Engineer: How does a small helical protein hold a surface where greasy side chains sit among charges of both signs? The target is the ATP-dependent Clp protease adapter protein ClpS from Planctomycetota. Its site has an acidic loop (Asp30, Asp31, Asp32), a greasy set (Val39, Met40, Leu51, Phe55, Leu92) and, close by, Glu37, Glu52, Arg41 and Lys45. A binder has to bury the grease without stranding or opposing those charges.

Target sequence: MNDTATRPQTRPKDKPKTDEPKMWRVVLLDDDHHTYEYVMRMMQKLFRHPLERAFKIAQTVDSQGRAVCLVTHKEHAELKRDQIHAFGPDPLMAGCKGAMSAVIEPVWGDDDDDDEPGGGGADN

Starting binder, 68 residues: LRPLLDGEQLRAFARIGERLERASPRIRRRGERIFERYLDDLARVDSPAAMRREFRRFARLMERALAQ

The two are predicted to dock like this:
């Protein structure tokens, strides 16, 4: 590789401008100050997730400490993270002072799947 | 998270979600509106007893919608 940082290739289909990934995860982080209901309401209001998905996200945050809310392009992920940070306290939790925390994470490696002989067919 | 849902409520959500996933689009839309209303109502309650009452109402309304 001439530039190691630029070589995870999306050969023909995608061309990241530099080494920045195309997709980002919005990740909700657990805390002890918010309820399942708060998370489900946030998932419905901010992401329009249906009941089944909103509940699964709450379960995952609770059991694993974090959950992916959405995978999208960077600017949209940043907006959603900021919306989570601004969602306000949980009215069901006395003394709750503010919103939950979220981060965004790059999705690396999407580019390489396009070039493999079994790229989309890694299913084999 | 602080789980205000007990085991019965968690099982009820799981069952409702599975049934809505299999329901017709019309029933799914109705169920999602019932869910949205429930969450909006919960944002206005401030006691565990009121929350449990809202959950029981939600579950009953959802069962009626899914029975169609």
């Amino acid at each position: 590789m001439n530039d190691t940082a630029t070589r995870p290739q999306t050969r023909p289909k995608d061309k990241p401008k530099t080494d920045e990934p195309k997709m980002w995860r919005v990740v909700l982080l657990d805390d002890d100050h918010h309820t399942y209901e708060y998370v489900m309401r946030m998932m419905q209001k901010l992401f329009r997730h249906p009941l089944e998905r909103a509940f699964k996200i709450a379960q995952t945050v609770d059991s694993q400490g974090r959950a992916v809310c959405l995978v999208t392009h960077k600017e949209h992920a940043e907006l959603k993270r900021d919306q989570i940070h601004a969602f306000g306290p949980d009215p069901l939790m006395a003394g709750c002072k503010g919103a939950m925390s979220a981060v965004i994470e790059p999705v690396w490696g999407d580019d390489d799947d396009d070039d493999e002989p079994g790229g989309g067919g890694a299913d084999n | 998270l602080r789980p205000l849902l007990d085991g019965e409520q968690l099982r009820a959500f799981a069952r409702i979600g599975e049934r809505l996933e299999r329901a017709s689009p019309r029933i799914r839309r109705r169920g999602e509106r019932i869910f949205e209303r429930y969450l909006d109502d919960l944002a206005r309650v401030d006691s565990p007893a009121a929350m449990r009452r809202e959950f029981r109402r939600f579950a009953r309304l959802m069962e009626r919608a899914l029975a169609q």

Analyst: All the structures and binding effects we discuss are computed, and none has been measured. Each step is compared with the running best, which changes only when a variant is predicted to improve on it.

Engineer: The first step is on binder helix 2, with histidine in place of Leu39. What happens?

Analyst: The variant is a poorer predicted binder, so Leu39 stays. In the starting design Leu39 rests on target Met40 and Arg41. His39 keeps Arg41 but swaps Met40 for target Glu37. A likely reason is that the more polar ring is a weaker partner for greasy Met40.

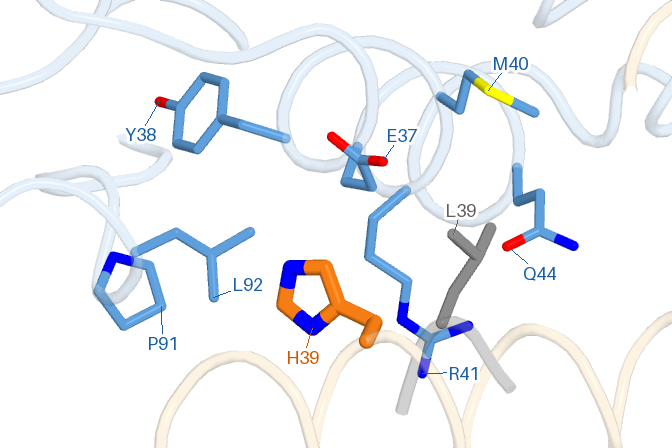
Histidine in place of binder Leu39, with the old side chain in gray, the new one in orange and target residues including Glu37, Met40 and Arg41 in blue. Here and below, any dashes link polar atoms that lie close in one sampled model; the text follows the consensus of the predictions, so the two can differ.

Engineer: Next is the binder's N-terminal loop, with asparagine in place of Arg2.

Analyst: Predicted affinity is about the same, and the running best is unchanged. Arg2 lies against target Asp32 and Met93, while its backbone pairs with the backbone of His34. Asn2 keeps the backbone pairing and Met93 but gives up Asp32. Since the backbone hydrogen bond survives, the longer charged side chain may add little here.

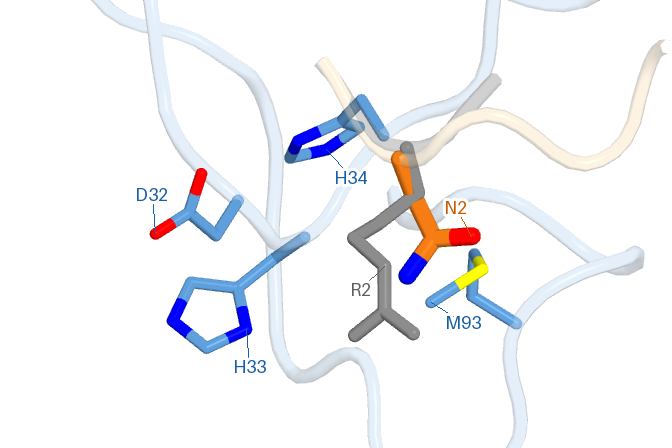
Asparagine in place of binder Arg2, near target Asp32, His34 and Met93.

Engineer: Now three mutations together: valine in place of Leu4, glycine in place of Leu5 and glycine in place of Leu20.

Analyst: Modelled binding gets weaker, and none of the three is kept. Leu4 touches target Thr35 and Leu92, whereas Val4 reaches Glu37 instead. Leu5 sits on Glu37, and Gly5 has no side chain to put there. Position 20, on helix 1, only grazes the target either way. Lost greasy surface is a plausible cause, but the step cannot say which mutation matters.

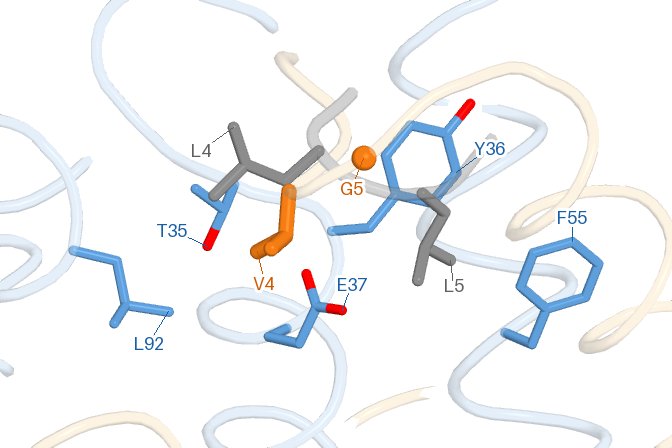
Valine in place of binder Leu4 and glycine in place of binder Leu5, near target Thr35, Glu37 and Leu92.

Engineer: What about position 5 alone, with asparagine in place of Leu5?

Analyst: This one is a better predicted binder and becomes the running best, so Asn5 is carried forward. Leu5 had been lying against target Glu37; Asn5 makes no lasting contact of its own. Around it, binder Phe13 and Tyr38 both move onto Glu37, and Tyr38 hydrogen-bonds to it, while Phe13 lets go of Leu51. The inference is that a polar side chain is more at ease than leucine beside a charged residue.

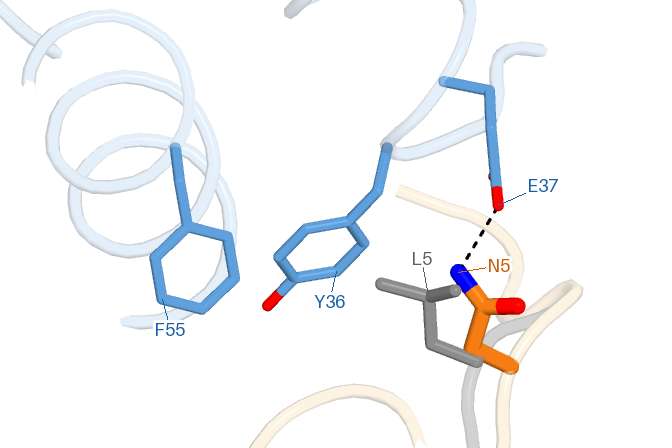
Asparagine in place of binder Leu5, near target Tyr36, Glu37 and Phe55.

Engineer: On top of Asn5, try leucine in place of Ala14, phenylalanine in place of Tyr38 and lysine in place of Leu39.

Analyst: Binding is predicted to diminish sharply, and all three are dropped. The model finds no reliable placement for this variant, so its new contacts can't be read. Before the change, Ala14 touches target Phe55, Tyr38 hydrogen-bonds to Glu37, and Leu39 rests on Glu37 and Arg41. Lysine beside Arg41 sets like charges together, which may hurt, but the blame is shared among three mutations.

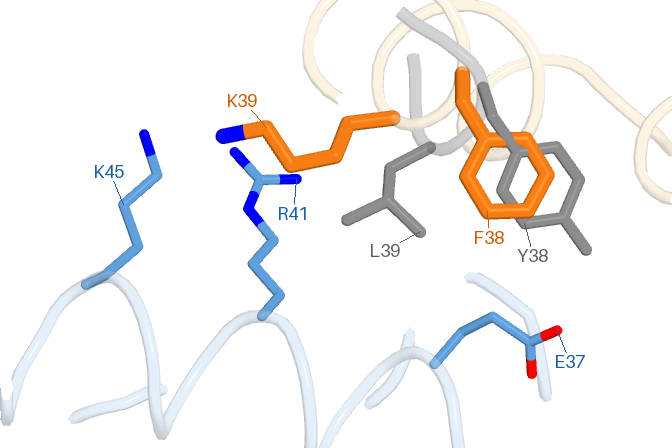
Lysine in place of binder Leu39 and phenylalanine in place of binder Tyr38, laid onto the earlier design's pose near target Glu37, Arg41 and Lys45.

Engineer: Another trio: tyrosine in place of Phe13, glutamine in place of Glu32 and leucine in place of Ala65.

Analyst: The modelled interaction gets stronger, and all three join Asn5 in the running best. On helix 1, Tyr13 keeps Phe13's contacts with target Glu37, Met40 and Phe55 and adds a hydrogen bond to Glu37. On helix 2, Gln32 hydrogen-bonds to the backbone of His49 and Leu51, where Glu32 had bonded to Gln44 and the Leu51 backbone. Leu65, on helix 3, touches nothing on the target. Tyrosine's added hydroxyl could well help, though this step alone doesn't prove it.

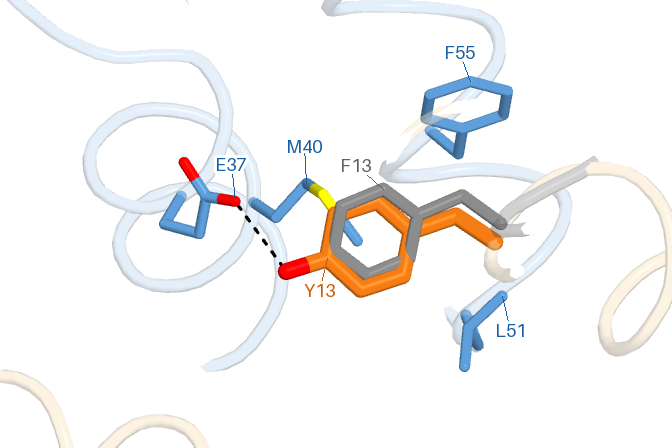
Tyrosine in place of binder Phe13, near target Glu37, Met40, Leu51 and Phe55.

Engineer: Then methionine in place of Tyr13, with proline in place of Ser24 and threonine in place of Ser47.

Analyst: Predicted affinity is lower, and the running best stands. Met13 still covers target Met40 and Phe55 and picks up Leu51, but it loses Glu37 and the hydrogen bond there. Positions 24 and 47 are loop residues that don't touch the target before or after. Methionine has no hydroxyl to offer Glu37, which fits the drop, although the loop mutations could also contribute.

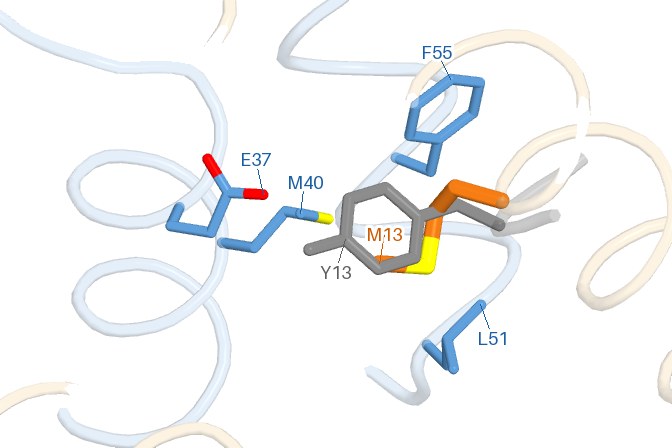
Methionine in place of binder Tyr13, near target Glu37, Met40, Leu51 and Phe55.

Engineer: Consider methionine in place of Leu10, glutamine in place of Tyr13 and alanine in place of Phe35.

Analyst: That makes a much poorer predicted binder, and the three are set aside. Met10 keeps target Tyr36 but not Phe55. Gln13 holds only Met40, and Ala35 only Leu51, where Phe35 had also covered Met40 and Gln44. Two aromatic rings are gone at once, so less buried surface is the probable cause; how the loss divides is unknown.

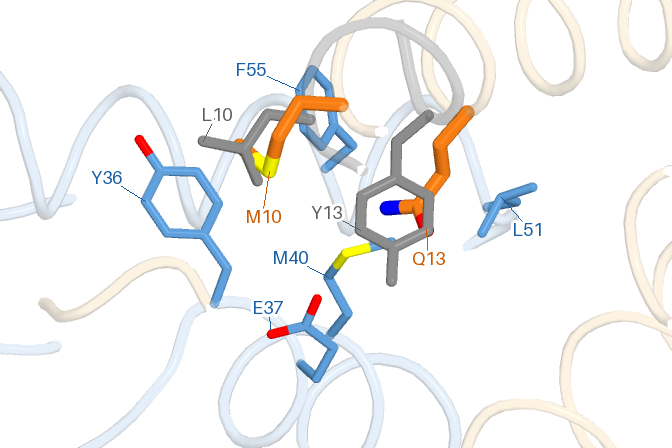
Glutamine in place of binder Tyr13 and methionine in place of binder Leu10, near target Tyr36, Glu37, Met40 and Phe55.

Engineer: A single loop mutation next: threonine in place of Asp46.

Analyst: It makes almost no difference to predicted binding, and Asp46 remains. Neither side chain reaches the target, which fits the flat result.

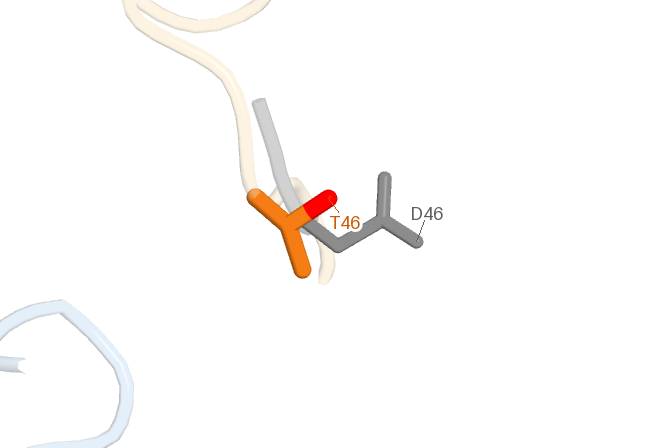
Threonine in place of binder Asp46, with no target residue close enough to be drawn.

Engineer: What if position 32 goes back, with glutamate in place of Gln32?

Analyst: The two are predicted to bind about equally well, and Gln32 stays. Glu32 loses the hydrogen bond to the backbone of target His49 but keeps the one to Leu51. Nearby, binder Glu36 trades a hydrogen bond with Gln44 for a salt bridge with Lys45. Either side chain can hydrogen-bond, which may be why the swap is neutral. It also suggests that the earlier gain with Tyr13, Gln32 and Leu65 owes little to Gln32.

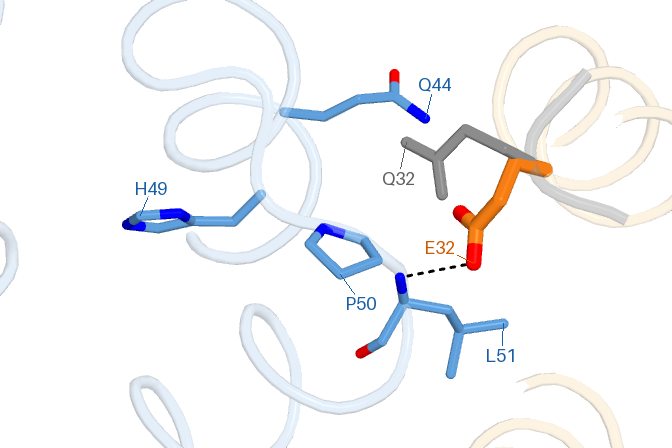
Glutamate in place of binder Gln32, near target Gln44, His49, Pro50 and Leu51.

Engineer: Three more together: phenylalanine in place of Leu1, aspartate in place of Glu21 and isoleucine in place of Leu39.

Analyst: Predicted affinity hardly moves, and the running best is kept. That is surprising at position 1. Leu1 is the most connected binder residue, with backbone hydrogen bonds to target Asp30, Asp31 and Asp62 and a side chain among His34, Tyr36, Val39, Ala58, Val61 and Met100, yet Phe1 is left with only Asp30. Asp21 no longer sits near like-charged Glu52, and Ile39 stays on Met40 and Arg41. The contacts don't explain why the total comes out level.

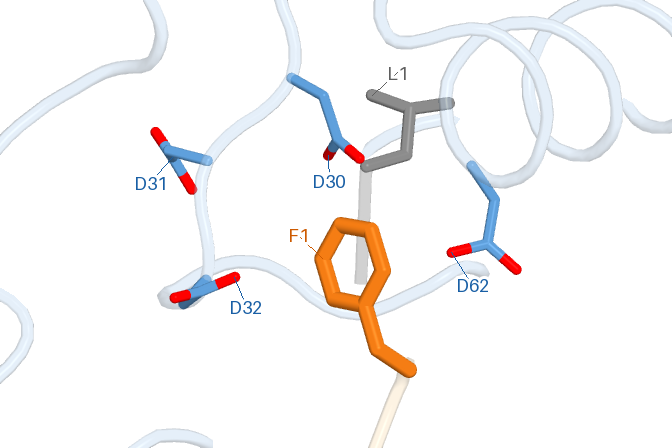
Phenylalanine in place of binder Leu1, with the old binder laid onto the new pose near target Asp30, Asp31, Asp32 and Asp62.

Engineer: On helix 2, aspartate in place of Glu36?

Analyst: No real change is predicted, so Glu36 stays. Both acids hydrogen-bond to target Gln44 and lie against it. The shorter side chain apparently still reaches.

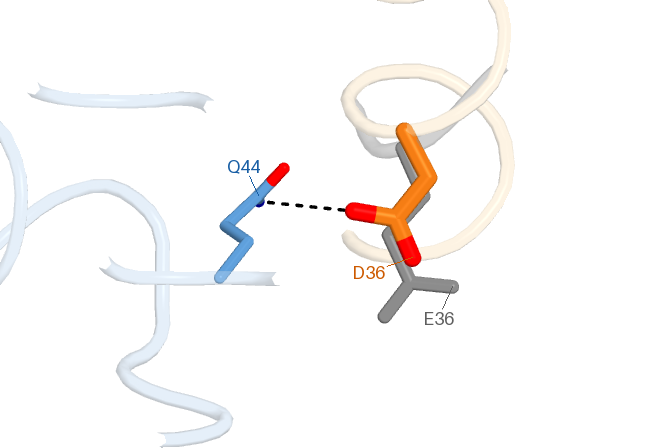
Aspartate in place of binder Glu36, near target Gln44.

Engineer: Back to position 39, alone this time: aspartate in place of Leu39.

Analyst: This mutation is expected to reduce affinity severely, and it is rejected. Leu39 now spans target Glu37, Met40 and Arg41; with Asp39 the model offers no trustworthy placement to inspect. A short, charged side chain cannot replace leucine's greasy contact with Met40, and that is the likeliest reason.

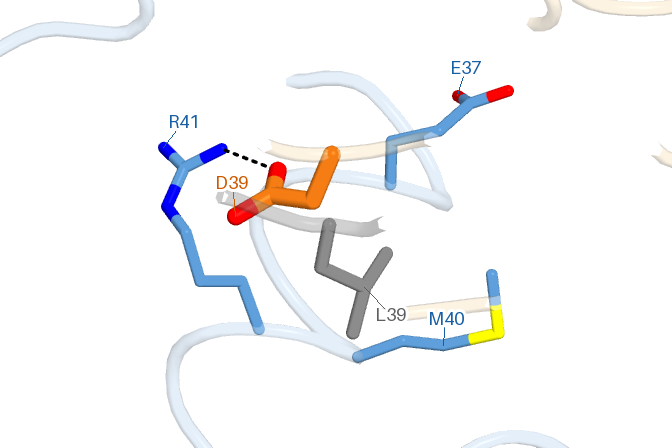
Aspartate in place of binder Leu39, near target Glu37, Met40 and Arg41.

Engineer: Now methionine in place of Tyr13 again, this time with proline in place of Glu36 and valine in place of Leu42.

Analyst: Modelled binding weakens, and nothing is carried over. Met13 touches target Leu51 and Phe55 but loses Glu37 and Met40. Pro36 still lies on Gln44 without the hydrogen bond, and Val42 keeps Glu37 but not Leu92. Proline fits poorly inside a helix, so it may contribute, but the three effects can't be separated.

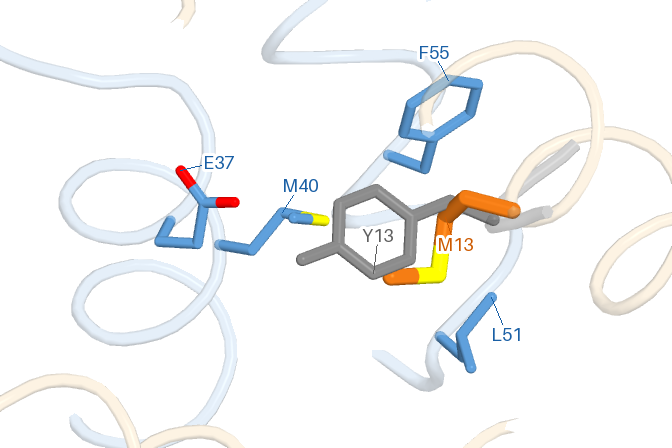
Methionine in place of binder Tyr13, near target Glu37, Met40, Leu51 and Phe55.

Engineer: And phenylalanine in place of Pro3, tyrosine in place of Glu21 and glutamate in place of Leu39?

Analyst: A far poorer predicted binder results, and the running best holds. Phe3 lies on target Tyr36, which Pro3 only brushes, and Tyr21 rests on Glu52 without the like charge. Glu39, however, keeps only Arg41 and loses Glu37 and Met40. Swapping grease for charge at 39 is a reasonable suspect, not an isolated one.

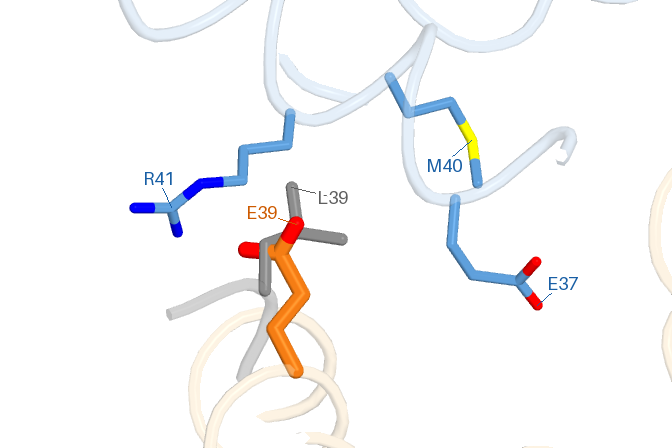
Glutamate in place of binder Leu39, near target Glu37, Met40 and Arg41.

Engineer: Try valine in place of Leu4, glutamate in place of Gln32 and valine in place of Leu42.

Analyst: The prediction is a near tie, so the running best does not change. Val4 touches target Thr35 rather than Glu37 and Leu92. Glu32 again bonds to the Leu51 backbone but not to that of His49, and Val42 keeps both Glu37 and Leu92. Valine is smaller than leucine but just as greasy, which may be enough at these two positions.

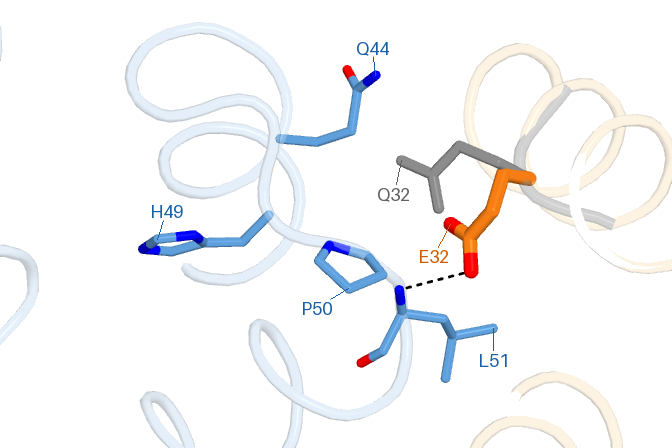
Glutamate in place of binder Gln32, near target Gln44, His49, Pro50 and Leu51.

Engineer: Next, glutamate in place of Arg2, glutamate in place of Ala14 and threonine in place of Ile16.

Analyst: Predicted binding falls steeply, and all three are discarded. Again no dependable placement emerges. In the running best, Arg2's side chain hydrogen-bonds to the backbone of target Asp32, Ala14 touches Phe55, and Ile16 merely skims Leu51. Glu2 would bring a negative charge to an acidic loop, a probable problem, though it is not tested alone.

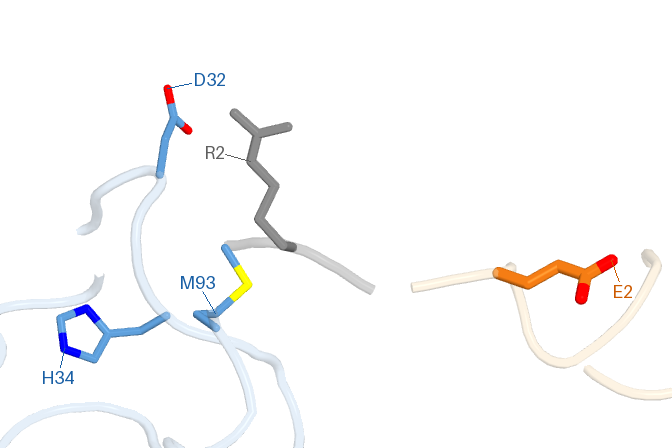
Glutamate in place of binder Arg2, laid onto the earlier design's pose near target Asp32, His34 and Met93.

Engineer: Position 4 by itself: methionine in place of Leu4.

Analyst: Predicted affinity is essentially level, and Leu4 is retained. Met4 stays on target Glu37, with a hydrogen bond from its backbone, but gives up Leu92. One flexible greasy side chain seems to serve about as well as another.

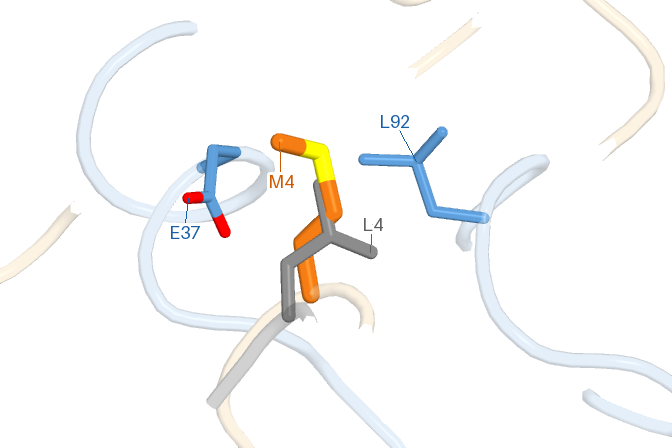
Methionine in place of binder Leu4, near target Glu37 and Leu92.

Engineer: Then aspartate in place of Glu21, isoleucine in place of Phe35 and isoleucine in place of Leu39.

Analyst: The modelled interaction becomes much weaker, and the running best survives. Ile35 keeps target Leu51 but loses Met40 and Gln44, while Ile39 holds Arg41 and Gln44 but not Met40. Asp21 and Ile39 were also in the level step with Phe1, so the lost ring at 35 draws suspicion, without proof.

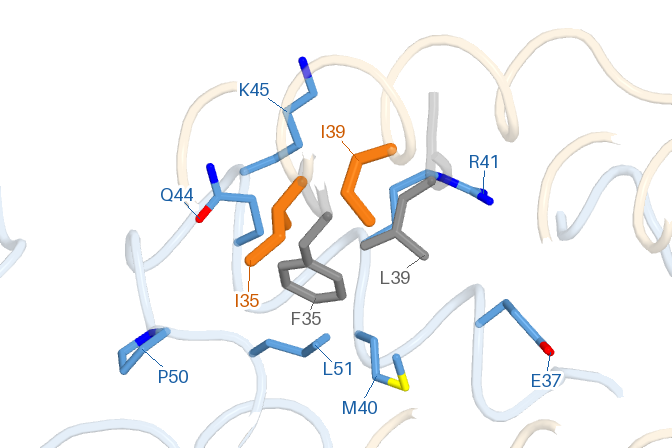
Isoleucine in place of binder Leu39 and isoleucine in place of binder Phe35, near target Met40, Arg41, Gln44 and Leu51.

Engineer: Which design stands at the end, and what does it carry?

Analyst: The overall best is the starting binder with Asn5, Tyr13, Gln32 and Leu65. It is predicted to bind far better than the start, though whether it truly binds is unknown.

Final binder: LRPLNDGEQLRAYARIGERLERASPRIRRRGQRIFERYLDDLARVDSPAAMRREFRRFARLMERLLAQ

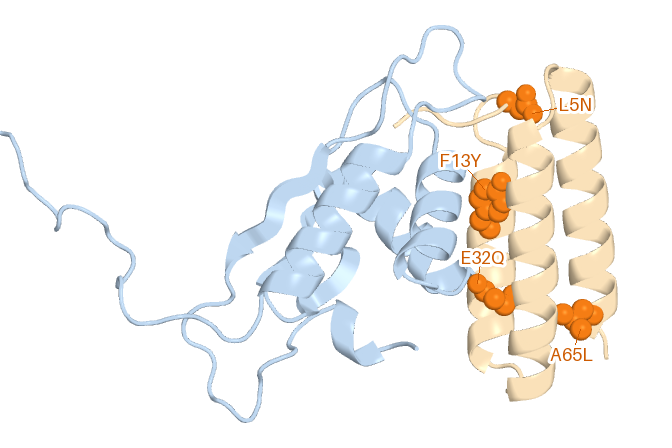
The whole final complex, with the target in pale blue, the binder in pale orange and the side chains that differ from the start as orange spheres.

Engineer: So what does this target want from a binder?

Analyst: The predictions favor a greasy core with polar groups placed where the target has charge. Position 39 gives the firmest lesson: keep leucine against target Met40 and Arg41. Histidine and, far more, aspartate hurt on their own, and lysine and glutamate appear only in steep losses. Isoleucine is unsettled, with one level result and one steep loss, both in combinations.

Position 5 favors asparagine over leucine, and that was tested alone. Position 13 appears to want an aromatic ring with a hydroxyl, covering Met40 and Phe55 while bonding to Glu37; methionine and glutamine there always came with losses, but never by themselves. Phe35 looks valuable for its broad cover of Met40, Gln44 and Leu51, with the same caveat.

Engineer: And where is there freedom?

Analyst: Position 4 accepts leucine or methionine, and probably valine. Position 32 takes glutamine or glutamate, and position 36 glutamate or aspartate, though proline at 36 is best avoided. Arg2 can become asparagine, but an acid facing the acidic loop is a risk. Leu1 has the richest contacts, yet its one replacement, made in company, came out level, so its importance remains open.